The target is the cyclic-phosphate processing Receiver domain-containing protein from Actinomycetes.

Target sequence: MMVSVLTVLVDDLRSFTDGRAALVARTSADAVTLLGRHRHDHIDELWLDHDLGGTDTIWPVVTLLEQAAFDGTPFDIGAVLIHSANPPGAIRLNQTLRRWGYRVRAVPGSPAVGYR

Starting binder sequence: MIIYGIDLDDFNEEEREIVKRAKKFYEALMKMMKDGYKESLKYARKENPGLSEEELKEKVEKELKEEFKHRMSPFNLSDEMVEKLWNNVLKYIR

Predicted complex (target, then binder):
């Protein structure tokens, strides 16, 4: 049996530079749609950036995760990785998602994303 | 069902039913926003040493209001109801 890792990256500009396979959403709206398609899948890693260009932010995605948990059936996510250079936003994301029971790690400046 | 910091007399019957249904979520949201407010003020103060406390609060509160609107959006609240609920959050977090 081949075990496939499902990684989702929500970032308006950056991508993984280490060759890993990932599903990428460039806007909050696209991310909500993408995550909805995987509602009943195990997601190994969900990488989130707070600022998604213009006035777009990650908060619609966080709302989706939050509502699922509030309803008693959280998304099945191995880890949420917060990759953001916005410290107050990253703090609020971490606090919010942890309160709903998600496993969260902050990974600011990770070389795996937008590796230069 | 009691919505923390909310006087139900401020809402009509339809609004009261929506608020009661969302009470547990709204109470959790208010607590998260209170915690986030303190940290956001600390950061805003550090990054904006020339702003007054009042200006810093206004800046952070504007950001948190947009966040609140997103997080309450699944309840399909009217704009008027969102304003009422937000004003109650402000009373709590300030």
């Amino acid at each position: 049996m081949m075990v496939s890792v499902l990684t989702v990256l929500v970032d308006d500009l950056r991508s993984f530079t280490d060759g890993r396979a990932a599903l990428v959403a460039r806007t909050s709206a696209d991310a909500v749609t993408l995550l909805g398609r995987h509602r009943h899948d195990h997601i190994d890693e969900l990488w989130l950036d707070h600022d998604l260009g213009g006035t777009d932010t990650i908060w619609p995605v966080v709302t989706l995760l939050e509502q699922a948990a509030f309803d008693g059936t959280p998304f099945d996510i191995g880890a949420v990785l917060i990759h953001s250079a916005n410290p107050p936003g990253a703090i609020r994301l971490n606090q919010t998602l942890r309160r709903w029971g998600y496993r969260v790690r902050a990974v600011p400046g990770s070389p795996a994303v937008g590796y230069r | 069902m009691i919505i923390y910091g909310i006087d139900l007399d401020d809402f009509n019957e339809e609004e009261r039913e929506i608020v009661k249904r969302a009470k547990k979520f709204y109470e959790a949201l208010m607590k998260m926003m209170k915690d986030g407010y303190k940290e956001s003020l600390k950061y805003a103060r550090k990054e904006n040493p020339g702003l007054s406390e009042e200006e810093l609060k206004e800046k952070v509160e504007k950001e948190l209001k947009e966040e609140f609107k997103h997080r309450m959006s699944p309840f399909n609240l009217s704009d008027e109801m969102v304003e009422k609920l937000w004003n109650n959050v402000l009373k709590y977090i300030r």

All structures and effects on binding described here are computed predictions, not measurements.

Problem. The first candidate has isoleucine in place of the binder's His70, which rests on target Trp59 and Pro60 and makes a backbone hydrogen bond to target Thr63. What happens to predicted binding?

Solution. It is greatly improved, and this candidate becomes the parent sequence. Ile70 loses the hydrogen bond but stays against both rings, which probably suit a nonpolar neighbour. Binder Arg21 and Glu63 also gain salt bridges to target Asp71 and Arg92, respectively.

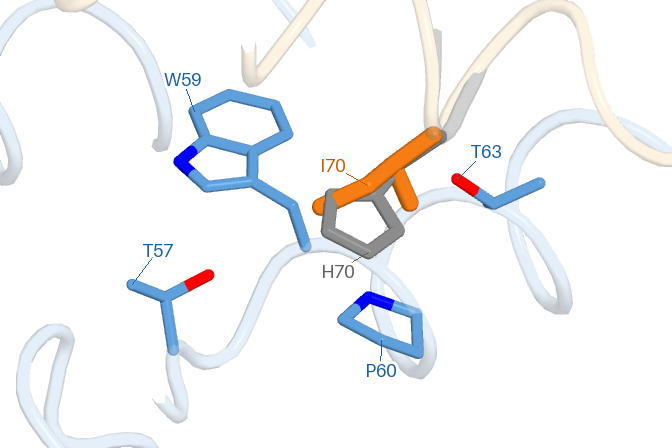
Isoleucine in place of His70 near target Trp59, Pro60 and Thr63, with the old side chain gray, the new one orange and target residues blue. Throughout, dashed lines are the polar contacts of just the one model drawn; the text follows the consensus of the predictions, so the two can differ.

Problem. Consider asparagine in place of Met32, phenylalanine in place of Tyr43 and methionine in place of Lys59. Met32 touches target Thr96, Arg99 and Trp100, Tyr43 touches target Pro87 and Pro88, and Lys59 has no lasting contact. How does this candidate fare?

Solution. It is expected to be a weaker binder. Phe43 keeps both prolines, but Asn32 only grazes the target. Lost methionine packing may be responsible, though the effects cannot be separated.

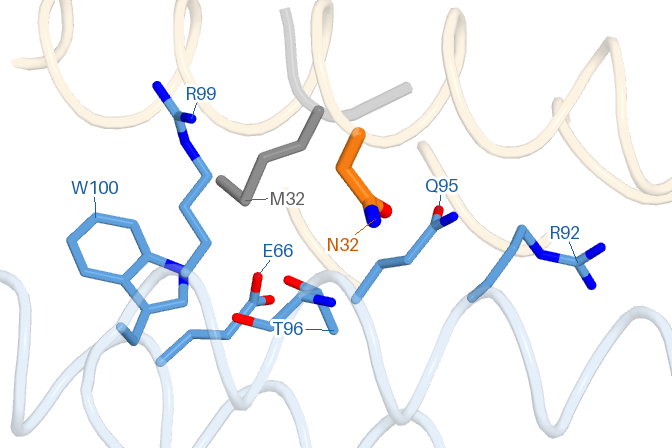
Asparagine in place of Met32, with target Thr96, Arg99 and Trp100.

Problem. Binder Arg71 lies against target Trp59, forms a salt bridge with Glu66 and hydrogen-bonds to Thr96, while binder Phe75 touches target Gln67. What follows from glutamine in place of both Met32 and Arg71, with leucine in place of Phe75?

Solution. Predicted binding is sharply reduced. The binder shifts, both glutamines hydrogen-bond to target Arg99, and Leu75 meets target Phe70. These contacts apparently cannot replace the lost salt bridge and packing.

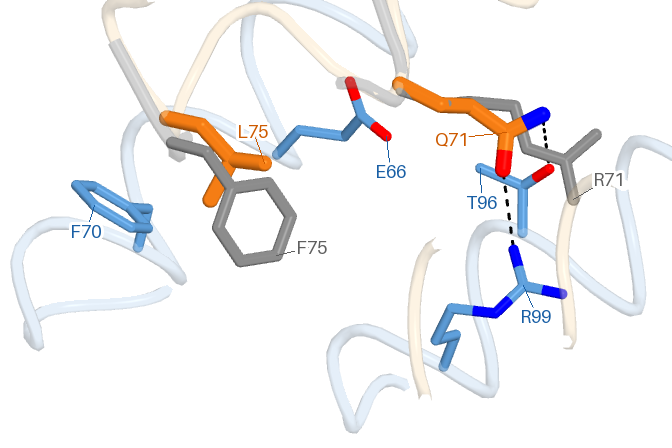
Glutamine in place of Arg71 and leucine in place of Phe75 near target Glu66, Phe70 and Arg99, with the old binder laid onto the new pose.

Problem. Take phenylalanine in place of Arg71, the partner of target Glu66, and threonine in place of Pro74, which touches target Thr63 and Gln67. What should we expect?

Solution. The pair is predicted to be highly deleterious, and the binder cannot be placed reliably. Phenylalanine might lie against a tryptophan, but it cannot supply arginine's charge.

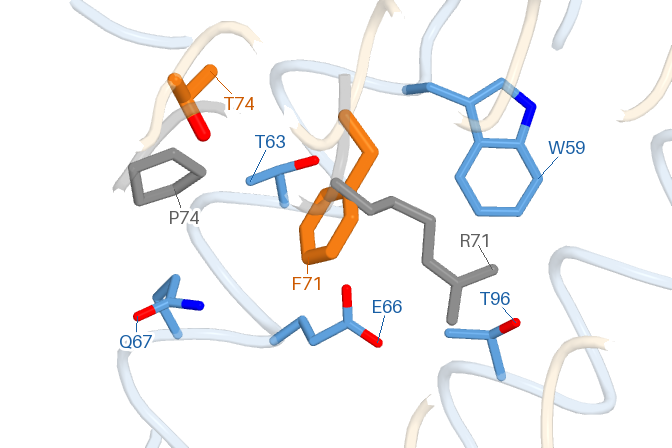
Phenylalanine in place of Arg71 and threonine in place of Pro74, overlaid on the earlier pose near target Trp59, Glu66 and Gln67.

Problem. What does isoleucine in place of Arg71 do alone, beside target Trp59, Glu66 and Thr96?

Solution. It is predicted to weaken binding greatly, leaving no dependable arrangement of the complex. This isolates position 71 and suggests that hydrophobic bulk cannot stand in for arginine's reach and polar bonds.

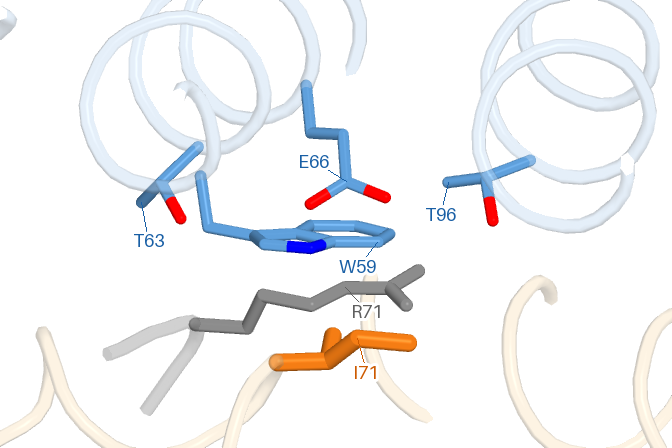
Isoleucine in place of Arg71, with target Trp59, Glu66 and Thr96.

Problem. Binder Glu67 pairs with target Arg92 and, like Ile70, touches target Trp59, while Phe75 meets target Gln67. What about histidine in place of Glu67, aspartate in place of Ile70 and glutamine in place of Phe75?

Solution. This candidate is expected to be a much weaker binder. Its position on the target is uncertain, but removing a salt bridge and setting a charge beside nonpolar rings could both contribute.

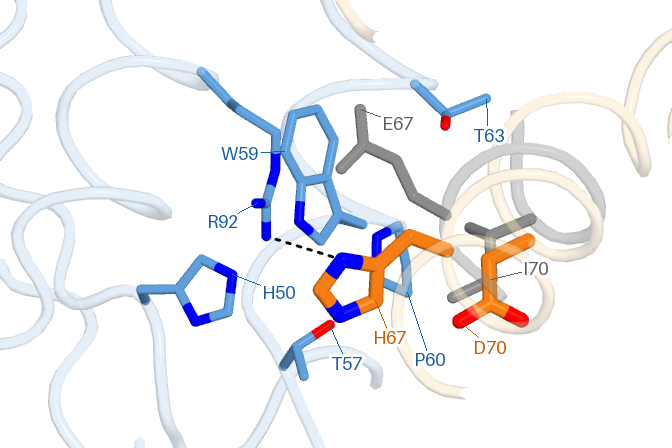
Histidine in place of Glu67 and aspartate in place of Ile70, with target Trp59, Pro60 and Arg92.

Problem. Now put threonine in place of Ile70 and histidine in place of Arg71, two neighbours of target Trp59. Which way does the prediction go?

Solution. The substitutions are predicted to be very harmful. The binder moves, and Thr70 touches target Thr63 instead of the rings. His71 hydrogen-bonds to target Glu66, but a shorter, mostly neutral side chain probably imitates arginine poorly.

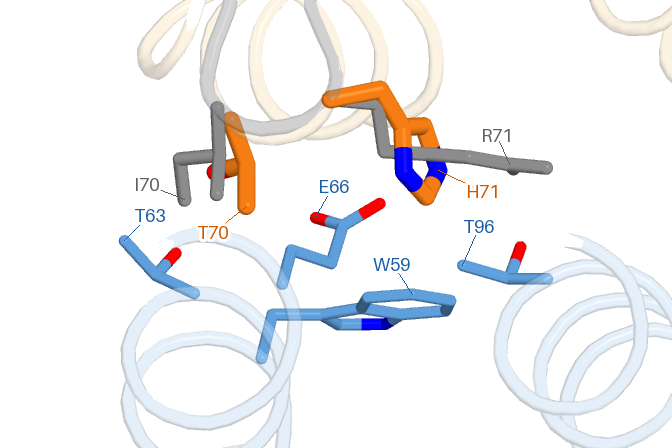
Threonine in place of Ile70 and histidine in place of Arg71 near target Trp59, Thr63 and Glu66, with the old binder laid onto the new pose.

Problem. This candidate has valine in place of Ala28, aspartate in place of Met32 and phenylalanine in place of Tyr43. Ala28 has no consistent partner, Met32 touches target Thr96, Arg99 and Trp100, and Tyr43 covers target Pro87 and Pro88. What is the net effect?

Solution. Predicted binding is reduced. Val28 reaches target Arg99 and Trp100, and Asp32 forms salt bridges with target Arg92 and Arg99. However, binder Arg21 and Lys24 lose their hold around target Phe70, which may outweigh those gains.

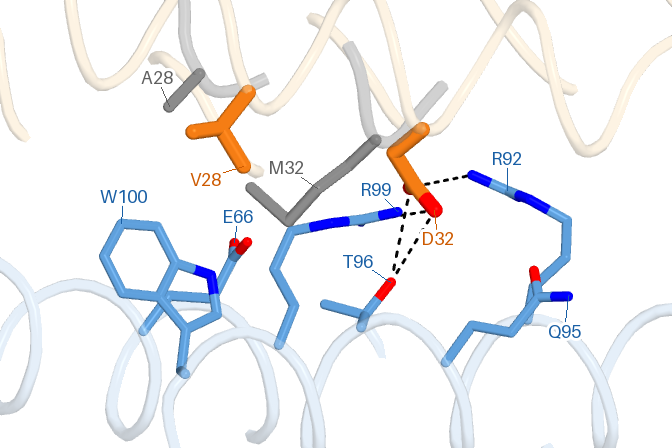
Aspartate in place of Met32 and valine in place of Ala28, with target Arg92, Arg99 and Trp100.

Problem. In the parent sequence, Asp35 just brushes target Gln95. What comes of leucine in place of Asp35?

Solution. It is predicted to be strongly deleterious. Leu35 finds no stable partner, and binder Glu39 and Glu63 lose contact with target Ile91 and Arg92, respectively. The contacts hardly explain so large an effect, although an acid near target Arg99 may matter.

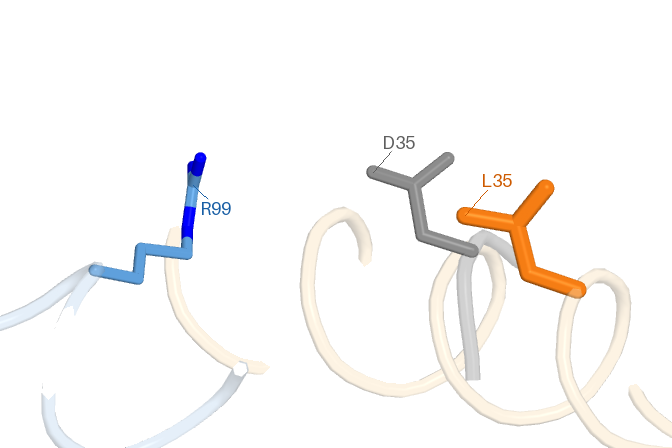
Leucine in place of Asp35, with target Arg99.

Problem. Binder Glu63 pairs with target Arg92, and binder Arg71 with target Glu66. How do aspartate in place of Glu63 and histidine in place of Arg71 perform?

Solution. Together they are predicted to weaken binding severely, and no trustworthy placement emerges. Both side chains are shorter and histidine is largely uncharged, so both salt bridges may fail.

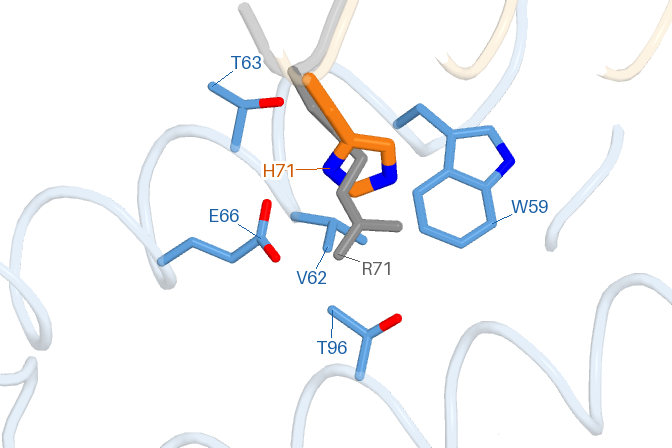
Histidine in place of Arg71, with target Trp59, Glu66 and Thr96.

Problem. Suppose we have alanine in place of Ser40, which hydrogen-bonds to target Arg92, and glutamate in place of Ile70, which covers target Trp59 and Pro60. What results?

Solution. The combination is predicted to be harmful. Ala40 cannot make the hydrogen bond, and Glu70 keeps both ring contacts but brings charge to a nonpolar patch. Either could account for the decline.

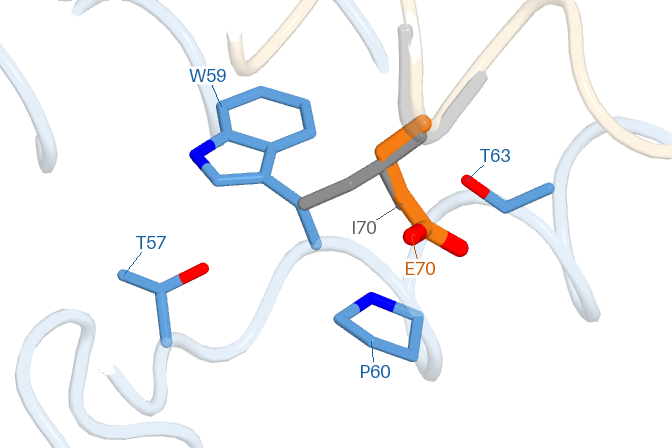
Glutamate in place of Ile70, with target Trp59 and Pro60.

Problem. Binder Lys31 skims target Arg99, and Arg71 pairs with target Glu66. What about arginine in place of Lys31 and glutamate in place of Arg71?

Solution. Predicted binding is greatly reduced, with no well-defined complex. Repulsion between the new glutamate and target Glu66 is a plausible cause.

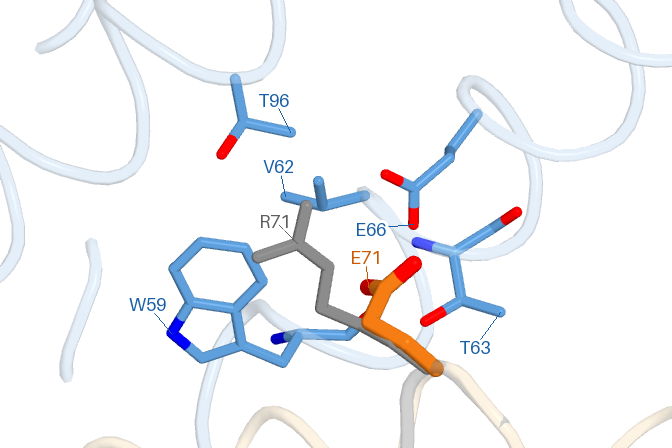
Glutamate in place of Arg71, overlaid on the earlier pose near target Trp59, Glu66 and Thr96.

Problem. Binder Phe25 nestles among target Glu66, Phe70 and Trp100. How does a candidate fare with tyrosine in place of Phe25, leucine in place of Lys31 and alanine in place of Arg71?

Solution. It is expected to be a far weaker binder, and its placement is unresolved. Losing Arg71 could suffice to explain this, so we learn little about the other two substitutions.

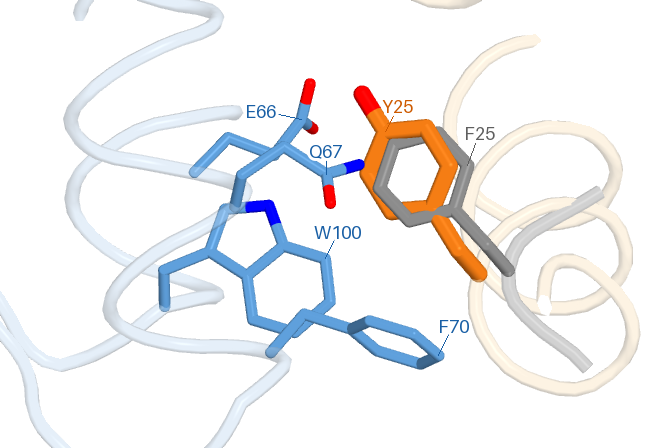
Tyrosine in place of Phe25, overlaid on the earlier pose near target Glu66, Phe70 and Trp100.

Problem. Binder Glu39 touches target Ile91, Ser40 hydrogen-bonds to target Arg92, and Lys59 has no regular partner. What follows from isoleucine in place of Glu39, leucine in place of Ser40 and methionine in place of Lys59?

Solution. The set is predicted to strengthen binding, and all three enter the parent sequence. Ile39 and Leu40 lie against target Pro88 and Arg92, and Ile39 also touches target Ile91, while Met59 stays unengaged. Better nonpolar coverage probably compensates for the lost polar bonds to Arg92.

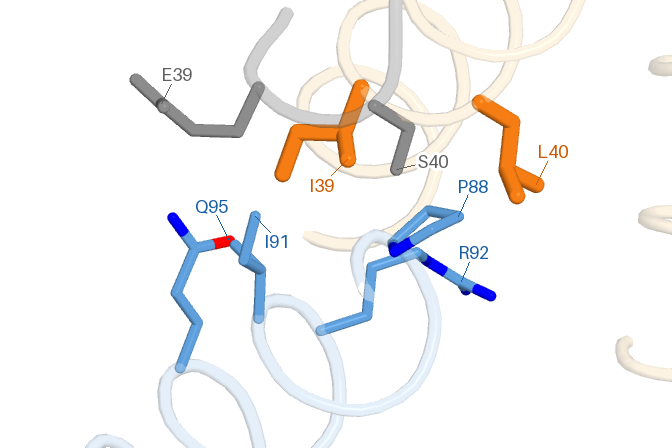
Isoleucine in place of Glu39 and leucine in place of Ser40, with target Pro88, Ile91 and Arg92.

Problem. Take leucine in place of Lys23, which has no persistent contact, and aspartate in place of Met32, which still touches target Thr96, Arg99 and Trp100. What should we expect?

Solution. The pair is predicted to be beneficial and joins the parent sequence. Leu23 stays off the target, while Asp32 hydrogen-bonds to target Thr96 and forms a salt bridge with Arg99, perhaps offsetting its closeness to the target's acidic Glu66. Asp32 also appears in an earlier, unfavorable candidate, so its companions or the surrounding sequence seem to matter.

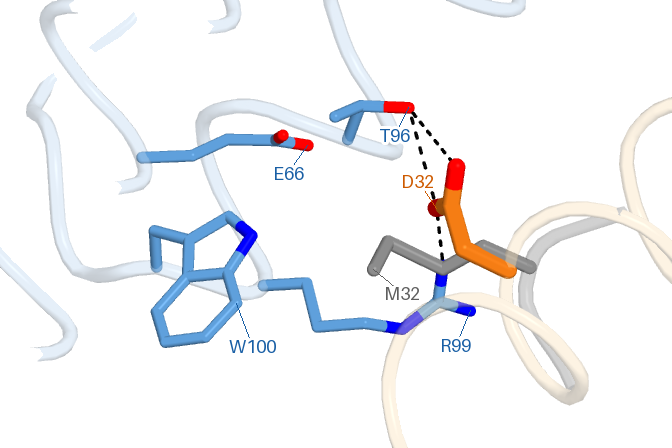
Aspartate in place of Met32, with target Glu66, Thr96 and Arg99.

Problem. Binder Pro74 sits against target Thr63 and Gln67. What does histidine in place of Pro74 do?

Solution. It is predicted to be about neutral and is not kept. His74 retains target Gln67 while binder Arg71 picks up target Thr63, so the changes may balance.

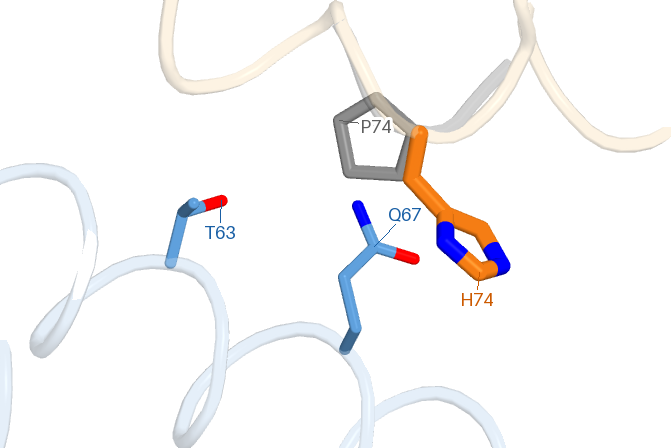
Histidine in place of Pro74, with target Thr63 and Gln67.

Problem. Binder Glu67 touches target Trp59 and pairs with target Arg92. What is the effect of aspartate in place of Glu67?

Solution. Predicted binding is essentially unchanged, and the parent sequence keeps glutamate. Asp67 makes both contacts, suggesting that either acid is long enough.

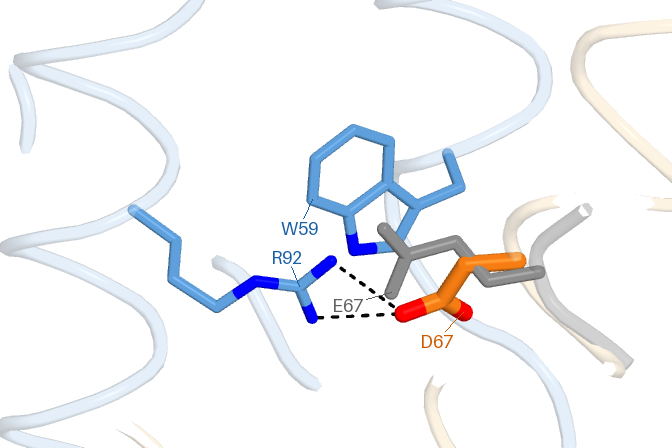
Aspartate in place of Glu67, with target Trp59 and Arg92.

Problem. Binder Arg21 and Lys24 lean on target Phe70, and Arg21 also pairs with target Asp71. What happens with glutamate in place of each?

Solution. The substitutions are predicted to be highly deleterious, leaving the binder without a convincing placement. Reversing the charges probably turns attraction to target Asp71 into repulsion.

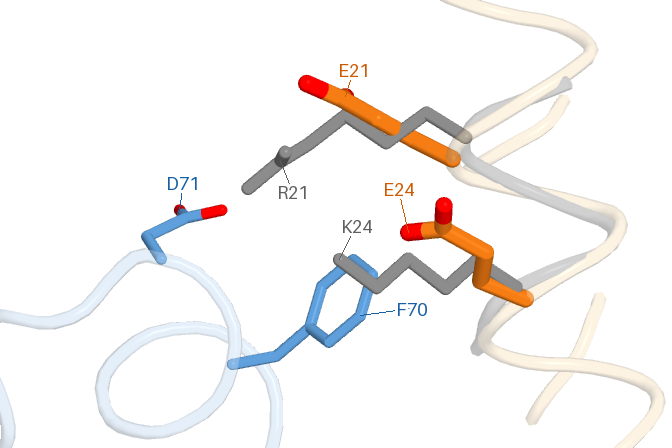
Glutamate in place of Arg21 and Lys24, overlaid on the earlier pose near target Phe70 and Asp71.

Problem. Consider lysine in place of Phe25, which touches target Glu66, Phe70 and Trp100, and arginine in place of Ile39, which touches target Pro88, Ile91 and Arg92. How does this candidate compare?

Solution. It is expected to be a much weaker binder. Lys25 gains a salt bridge to target Glu66 but loses Trp100, and Arg39 keeps only target Ile91. New polar bonds apparently do not repay the lost hydrophobic packing.

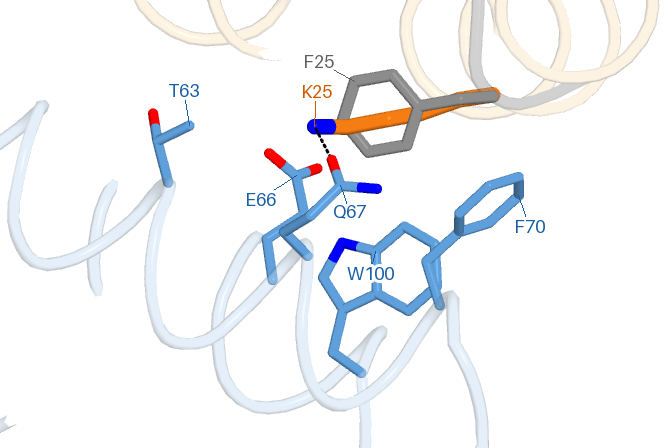
Lysine in place of Phe25, with target Glu66, Phe70 and Trp100.

The best design carries Leu23, Asp32, Ile39, Leu40, Met59 and Ile70, and is expected to be a far stronger binder than the start, with a confidently modelled interface.

Final binder sequence: MIIYGIDLDDFNEEEREIVKRALKFYEALMKDMKDGYKILLKYARKENPGLSEEELKEMVEKELKEEFKIRMSPFNLSDEMVEKLWNNVLKYIR

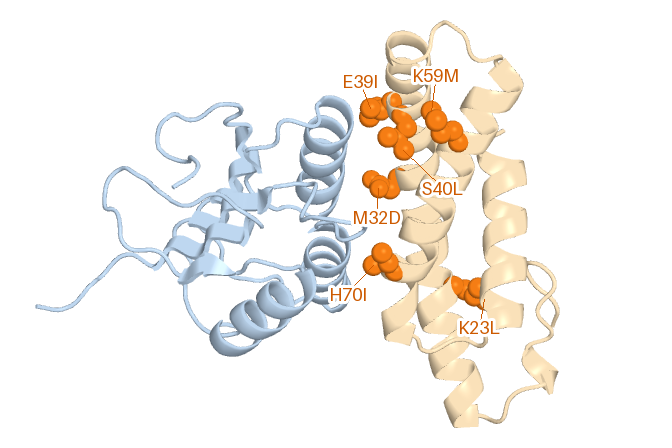
The final complex, with the target pale blue, the binder pale orange and side chains that differ from the start as orange spheres.

On the binder's second helix, the predictions favor arginine at 71, reaching across target Trp59 to Glu66, and isoleucine at 70, covering target Trp59 and Pro60. Single substitutions support both choices. Position 67 accepts either acid opposite target Arg92, and position 74 accepts proline or histidine.

On the first helix, the evidence comes mostly from combined substitutions. The predictions favor positive side chains at 21 and 24 near target Phe70 and Asp71, phenylalanine at 25 against target Phe70 and Trp100, and branched hydrophobic residues at 39 and 40 beside target Pro88, Ile91 and Arg92. Near target Arg99, they favor keeping aspartate at 35 and, in a suitable background, adding one at 32.

They disfavor replacing Arg71, putting leucine at 35, making 21 and 24 acidic, and introducing charge at the packing positions 25, 39 and 70, even when a new salt bridge forms.